The binder covers a patch of strands and loops on a bacterial SnoaL-like domain-containing protein, where hydrophobic side chains lie among charged and polar ones. It is a 79-residue helical minibinder. Every structure and outcome here is computed, with no measured affinity behind it.

Target: MNHEIDRLLARQACLDLVLRAAAFADAGDAQALAQLFAEDGQLQRPGGEVLGGRAAIAAAYSRRPAGRMTRHLVTNTLVELQGPDRASARSQVLLWSCDEADAITPHGRPAQPRQLVGEFDDIFGRSPEGHWLITRRVARFVMYRDLPGT

Starting binder: NIIERLERAARRVKDAVEREIQAEREEAMRELDKKFGKDGPMTQERSEAEEEAWFAKRRAERAAQRVYDEAMDIIRGNR

Backbone model:
Amino acid sequence: MNHEIDRLLARQACLDLVLRAAAFADAGDAQALAQLFAEDGQLQRPGGEVLGGRAAIAAAYSRRPAGRMTRHLVTNTLVELQGPDRASARSQVLLWSCDEADAITPHGRPAQPRQLVGEFDDIFGRSPEGHWLITRRVARFVMYRDLPGT
Amino acid sequence: NIIERLERAARRVKDAVEREIQAEREEAMRELDKKFGKDGPMTQERSEAEEEAWFAKRRAERAAQRVYDEAMDIIRGNR
């Protein structure tokens, strides 16, 4: 019986959504990010209003400041299957940012001195066509550190 | 030597400008503390505003560097 293979593929699909959301956010591709959500999917950013639907999500992420470069280092993602068409996960996130206009040194560009740790709480749904989408994301800041000399 | 004196003067001016830029960022951060409350929650809006204060400092520092580089080109007879 291939029940365990189906469960493994479902976990992988949900993990892929988490990783691709980070990649699209870092690439500044707000439309690709929004397409990872269900059409009526919801995203709540830290302390913000709920963004309902792909159009609201894309609009919010299209307002990225020019020249801002980010890396969302997503880790410790634990996916829990909650049925054949539903799953949840919690991820931890390290957020780094810098200004693209800065010259690249041998060590890269200087980064913003504030280091942020965040969390994503995600709910996923499987469509009738069999592909997984994010139906809800709640993001929050957990802790920060300010580096000295800034 | 006159060239060396001019180079040192250009560096002193750049250093003074960079100190002013740092003071401006510190003032901007104080104004953000007033706007959001020093003990208020960290939100997306506050995080973005504080990040912008850092990026504004970086933009000003790059501008100061360009002025310094132009001065050094002039002092050294480059074009």

Each step is compared with the parent, the best design so far.

Step 1, E51M with W54P in helix 2, has far lower predicted affinity. In the parent, E51 forms a salt bridge with target R68 and hydrogen bonds with S97 and Q112, while W54 rests on target A111, Q112 and P113. The variant cannot be placed reliably. Methionine probably forfeits the polar bonds, and proline may distort the helix.

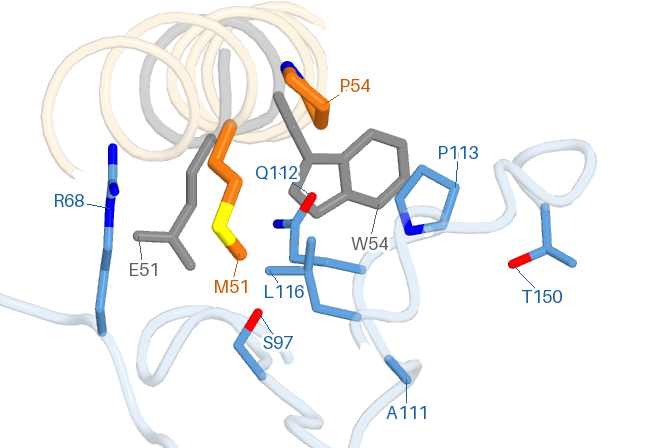
E51M and W54P near target R68, S97 and Q112, with old side chains gray, new ones orange and target residues blue. Dashes in these pictures mark polar contacts in a single prediction; the text goes by what most predictions agree on, which may be fewer bonds.

Step 2, R25Y with E51D, is expected to leave binding about as it is, and the parent stays. D51 retains the bonds to target R68, S97 and Q112, suggesting that a shorter acid suffices. In helix 1, position 25 trades a hydrogen bond to the target's T150 backbone for glancing contact with Q112 and P113.

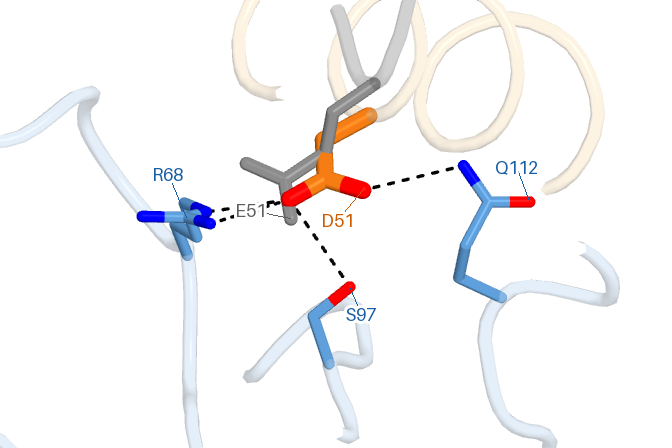
E51D beside target R68, S97 and Q112.

In step 3, adding Q22S and R58Q should make binding weaker. Position 22 in helix 1 loses its hydrogen bond to the target's T150 backbone, as does binder R25, and position 58 in helix 2 loses its salt bridge to target D102. A new bridge from binder R59 to target D99 apparently cannot compensate.

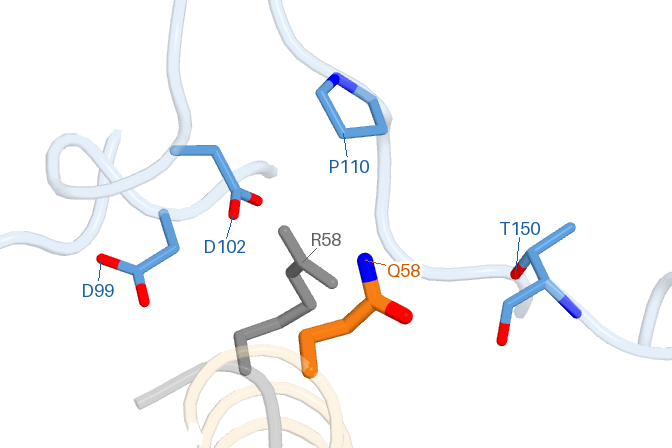
R58Q near target D99, D102 and P110.

If E50R and R62D are engineered into helix 2 in step 4, the binder is predicted to be a far looser partner. The parent pairs E50 with target R114, and R62 with target D99 and D102. No dependable binding geometry emerges, plausibly because both reversals bring like charges together.

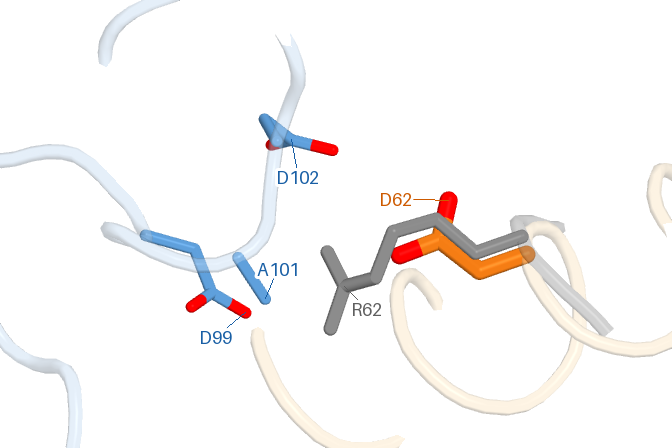
R62D, laid onto the parent's pose, near target D99, A101 and D102.

Introduced into helix 2 in step 5, S47Y and E48D improve the modelled affinity, and both are carried forward. Where serine contacts only target F141, tyrosine also reaches L95 and L116 and hydrogen-bonds to Q112. Position 48 gives up only a marginal contact with target R45. Fuller coverage of the hydrophobic strand surface is the likely benefit, although neither change is tested alone.

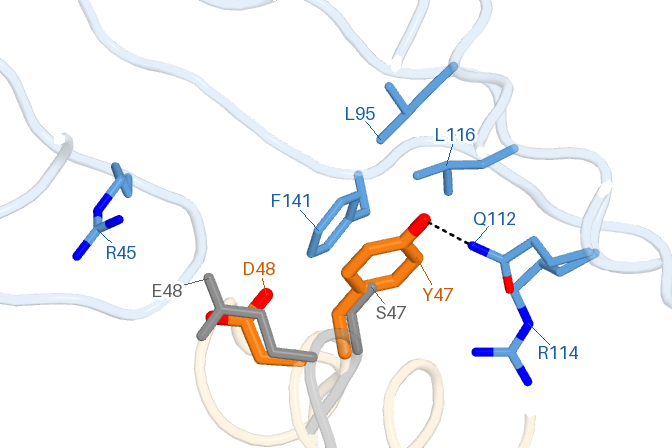
S47Y and E48D near target R45, L95, Q112, L116 and F141.

The step 6 mutant, Q44N with E50D, should bind less avidly than the parent. N44, early in helix 2, keeps the packing on target R45 and the backbone bond to P46, and D50 still pairs with target R114. Binder Y47 loses its bond to target Q112, but the contacts otherwise leave the decline unexplained.

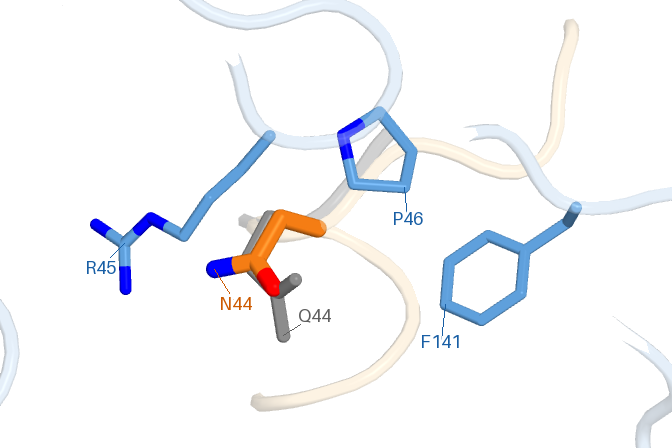
Q44N beside target R45 and P46.

Step 7, Q44S with E51Q, has much lower computed affinity. S44 keeps its contacts and adds a hydrogen bond to the target's P46 backbone. Neutral Q51 hydrogen-bonds to target R68 and Q112, but R68 loses its salt bridges with binder positions 51 and 52. Binder Y47 also loses its packing on target L95 and its bond to Q112. These losses may act together.

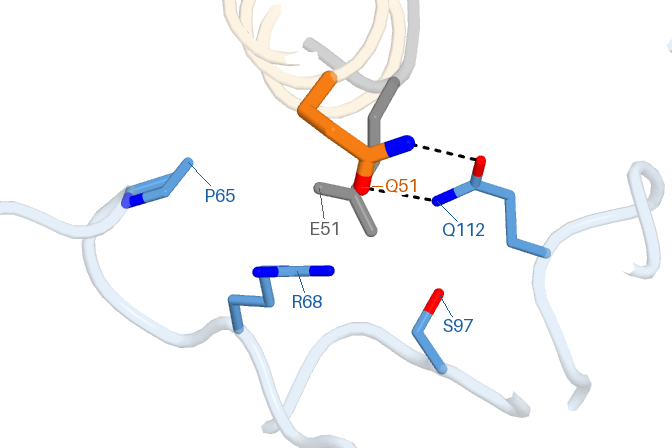
E51Q near target R68, S97 and Q112.

Step 8, M42F with E51S, is expected to weaken binding. In the loop before helix 2, phenylalanine extends the contact with target F141 to R114 and L116. S51 hydrogen-bonds to target R68 and Q112. Binder D48 gains a salt bridge to R68 while positions 51 and 52 lose theirs, an exchange that may outweigh the added packing.

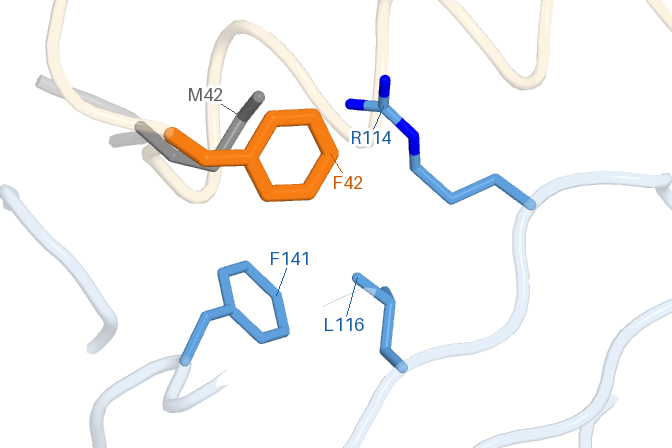
M42F beside target R114, L116 and F141.

Adding M42F and Q44N in step 9 should make binding weaker. Here F42, like methionine, contacts only target F141, and N44 retains the backbone bond to target P46. The cost may lie elsewhere, as binder Y47 loses its bond to target Q112 and binder F55 its contact with target S97.

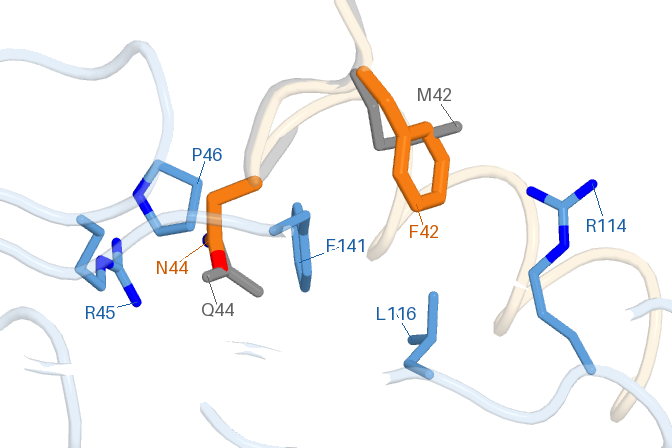
Q44N and M42F near target R45, P46 and F141.

With E51S and F55L built into helix 2 in step 10, the binder is predicted to be a tighter partner and becomes the parent. S51 replaces the salt bridge to target R68 with a hydrogen bond and still bonds to Q112. L55 keeps contact with target R68 and D99 but leaves S97 and C98. Binder Y47 now lies against target R68 and hydrogen-bonds to S97 instead of Q112. The smaller pair may let the tyrosine settle better; step 8 suggests that serine's value depends on the accompanying changes.

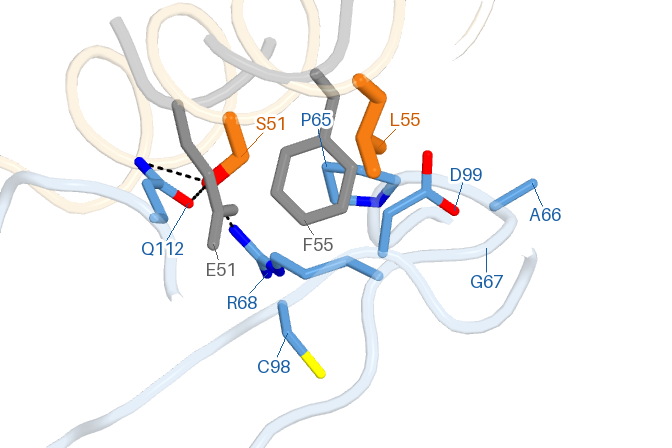
F55L and E51S near target R68, C98, D99 and Q112.

Introduced in step 11, L55Y and R59Y compromise the predicted affinity. Y55 meets target R68 and D99 as leucine does, while position 59, a helical turn away, loses its faint contact with D99. Binder Y47 loses its packing on target R68 and its bond to S97, perhaps displaced by the added bulk.

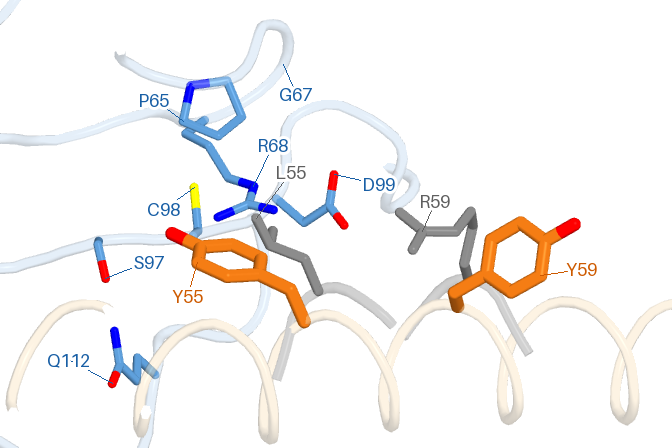
L55Y and R59Y near target R68, S97 and D99.

The step 12 mutant, R25Y with M42F, should bind more avidly, and both changes are kept. Position 25 stays peripheral, grazing target P113 instead of T150. Position 42 keeps target R114 and exchanges F141 for Y144. Binder E50 gains packing on R114, and binder Y47 leaves F141 while gaining target Q112. Each change has appeared in pairs that brought no gain, so the benefit probably depends on context.

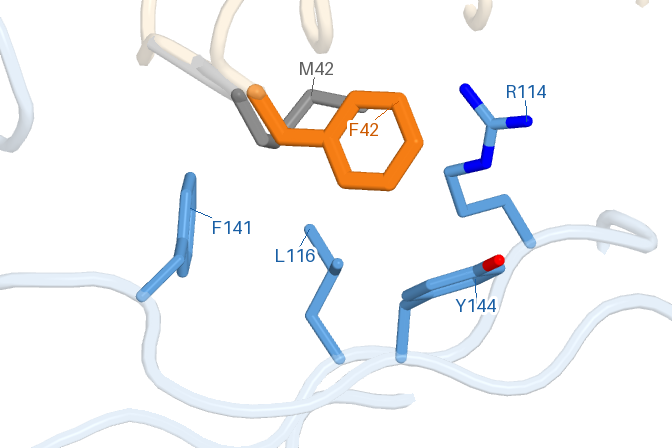
M42F near target R114, F141 and Y144.

Step 13, D48Q with E52Y in helix 2, has lower modelled affinity. Both positions still rest on target P65, but glutamine lacks the salt bridge that D48 makes to target R68 in this parent. Binder Y47 and S51 also stop packing against R68, suggesting a looser hold on that arginine.

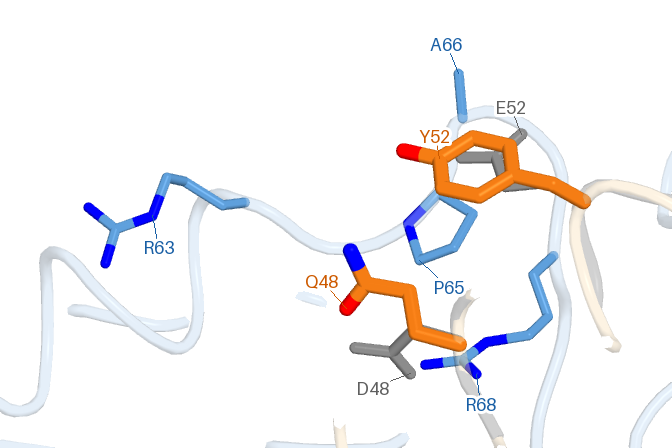
D48Q and E52Y near target P65 and R68.

Step 14, Y47I with D48T, is expected to weaken binding. Isoleucine contacts target L116 and F141 but lacks tyrosine's reach to R68, L95, S97 and Q112. Threonine keeps target P65 without the bridge to R68. Either loss could be responsible.

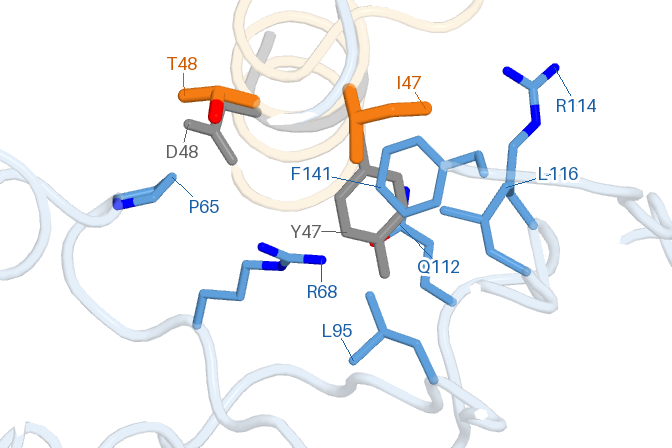
Y47I and D48T near target P65, R68, L95, L116 and F141.

Adding E52L and R62P in step 15 should make binding weaker. L52 preserves the contact with target P65, whereas proline removes the salt bridges to target D99 and D102 and the packing on A101. It may also disturb helix 2, and a new bridge from binder R59 to D99 seems insufficient.

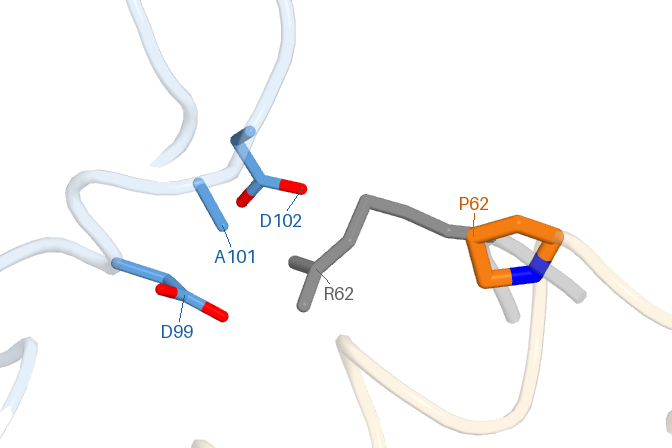
R62P near target D99, A101 and D102.

If Y47N and D48N are introduced in step 16, the binder is predicted to be a far looser partner. N47 contacts only target F141, and N48 offers target R68 a hydrogen bond in place of a salt bridge. Removing both the aromatic ring and the charge probably accounts for the large drop.

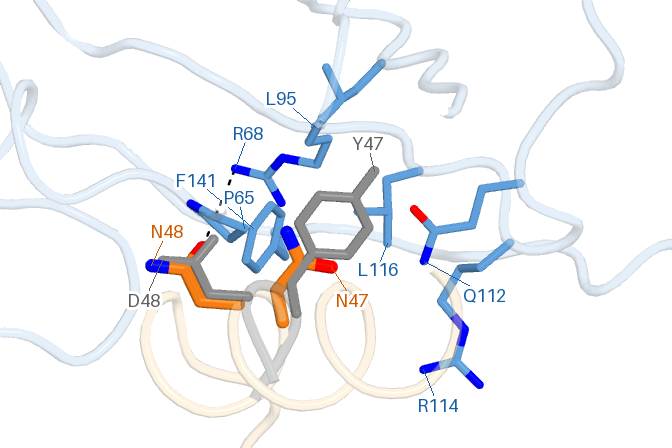
Y47N and D48N near target P65, R68, L95 and F141.

The best design is the step 12 variant, which carries R25Y, M42F, S47Y, E48D, E51S and F55L. It is predicted to bind far better than the start, with a confidently modelled interface.

Final binder: NIIERLERAARRVKDAVEREIQAEYEEAMRELDKKFGKDGPFTQERYDAESEAWLAKRRAERAAQRVYDEAMDIIRGNR

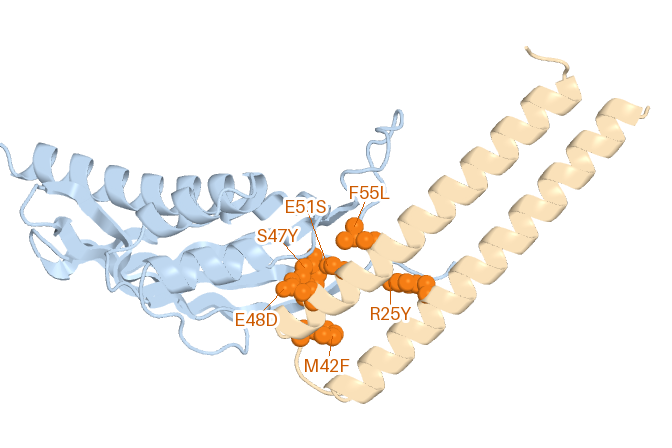
The final complex, with the target pale blue, the binder pale orange and side chains that differ from the start as orange spheres.

The predictions favor an interface carried by helix 2 and the preceding loop, though paired changes leave individual contributions uncertain. At its center they favor tyrosine at 47, covering target L95 and L116 and hydrogen-bonding to S97. Around target R68, the preferred combination is aspartate at 48, a small hydrogen-bonding serine at 51 and leucine at 55. In that setting, phenylalanine at 42, accompanied by tyrosine at 25, fits against target R114 and Y144.

The favored designs also retain Q44 against target R45 and P46, W54 on the target's P110–P113 loop, E50 opposite target R114, and R58 and R62 facing the acidic loop bearing target D99 and D102. The predictions argue against reversing these charges, placing proline in helix 2, shrinking the side chain at 47 or leaving target R68 without an acidic partner.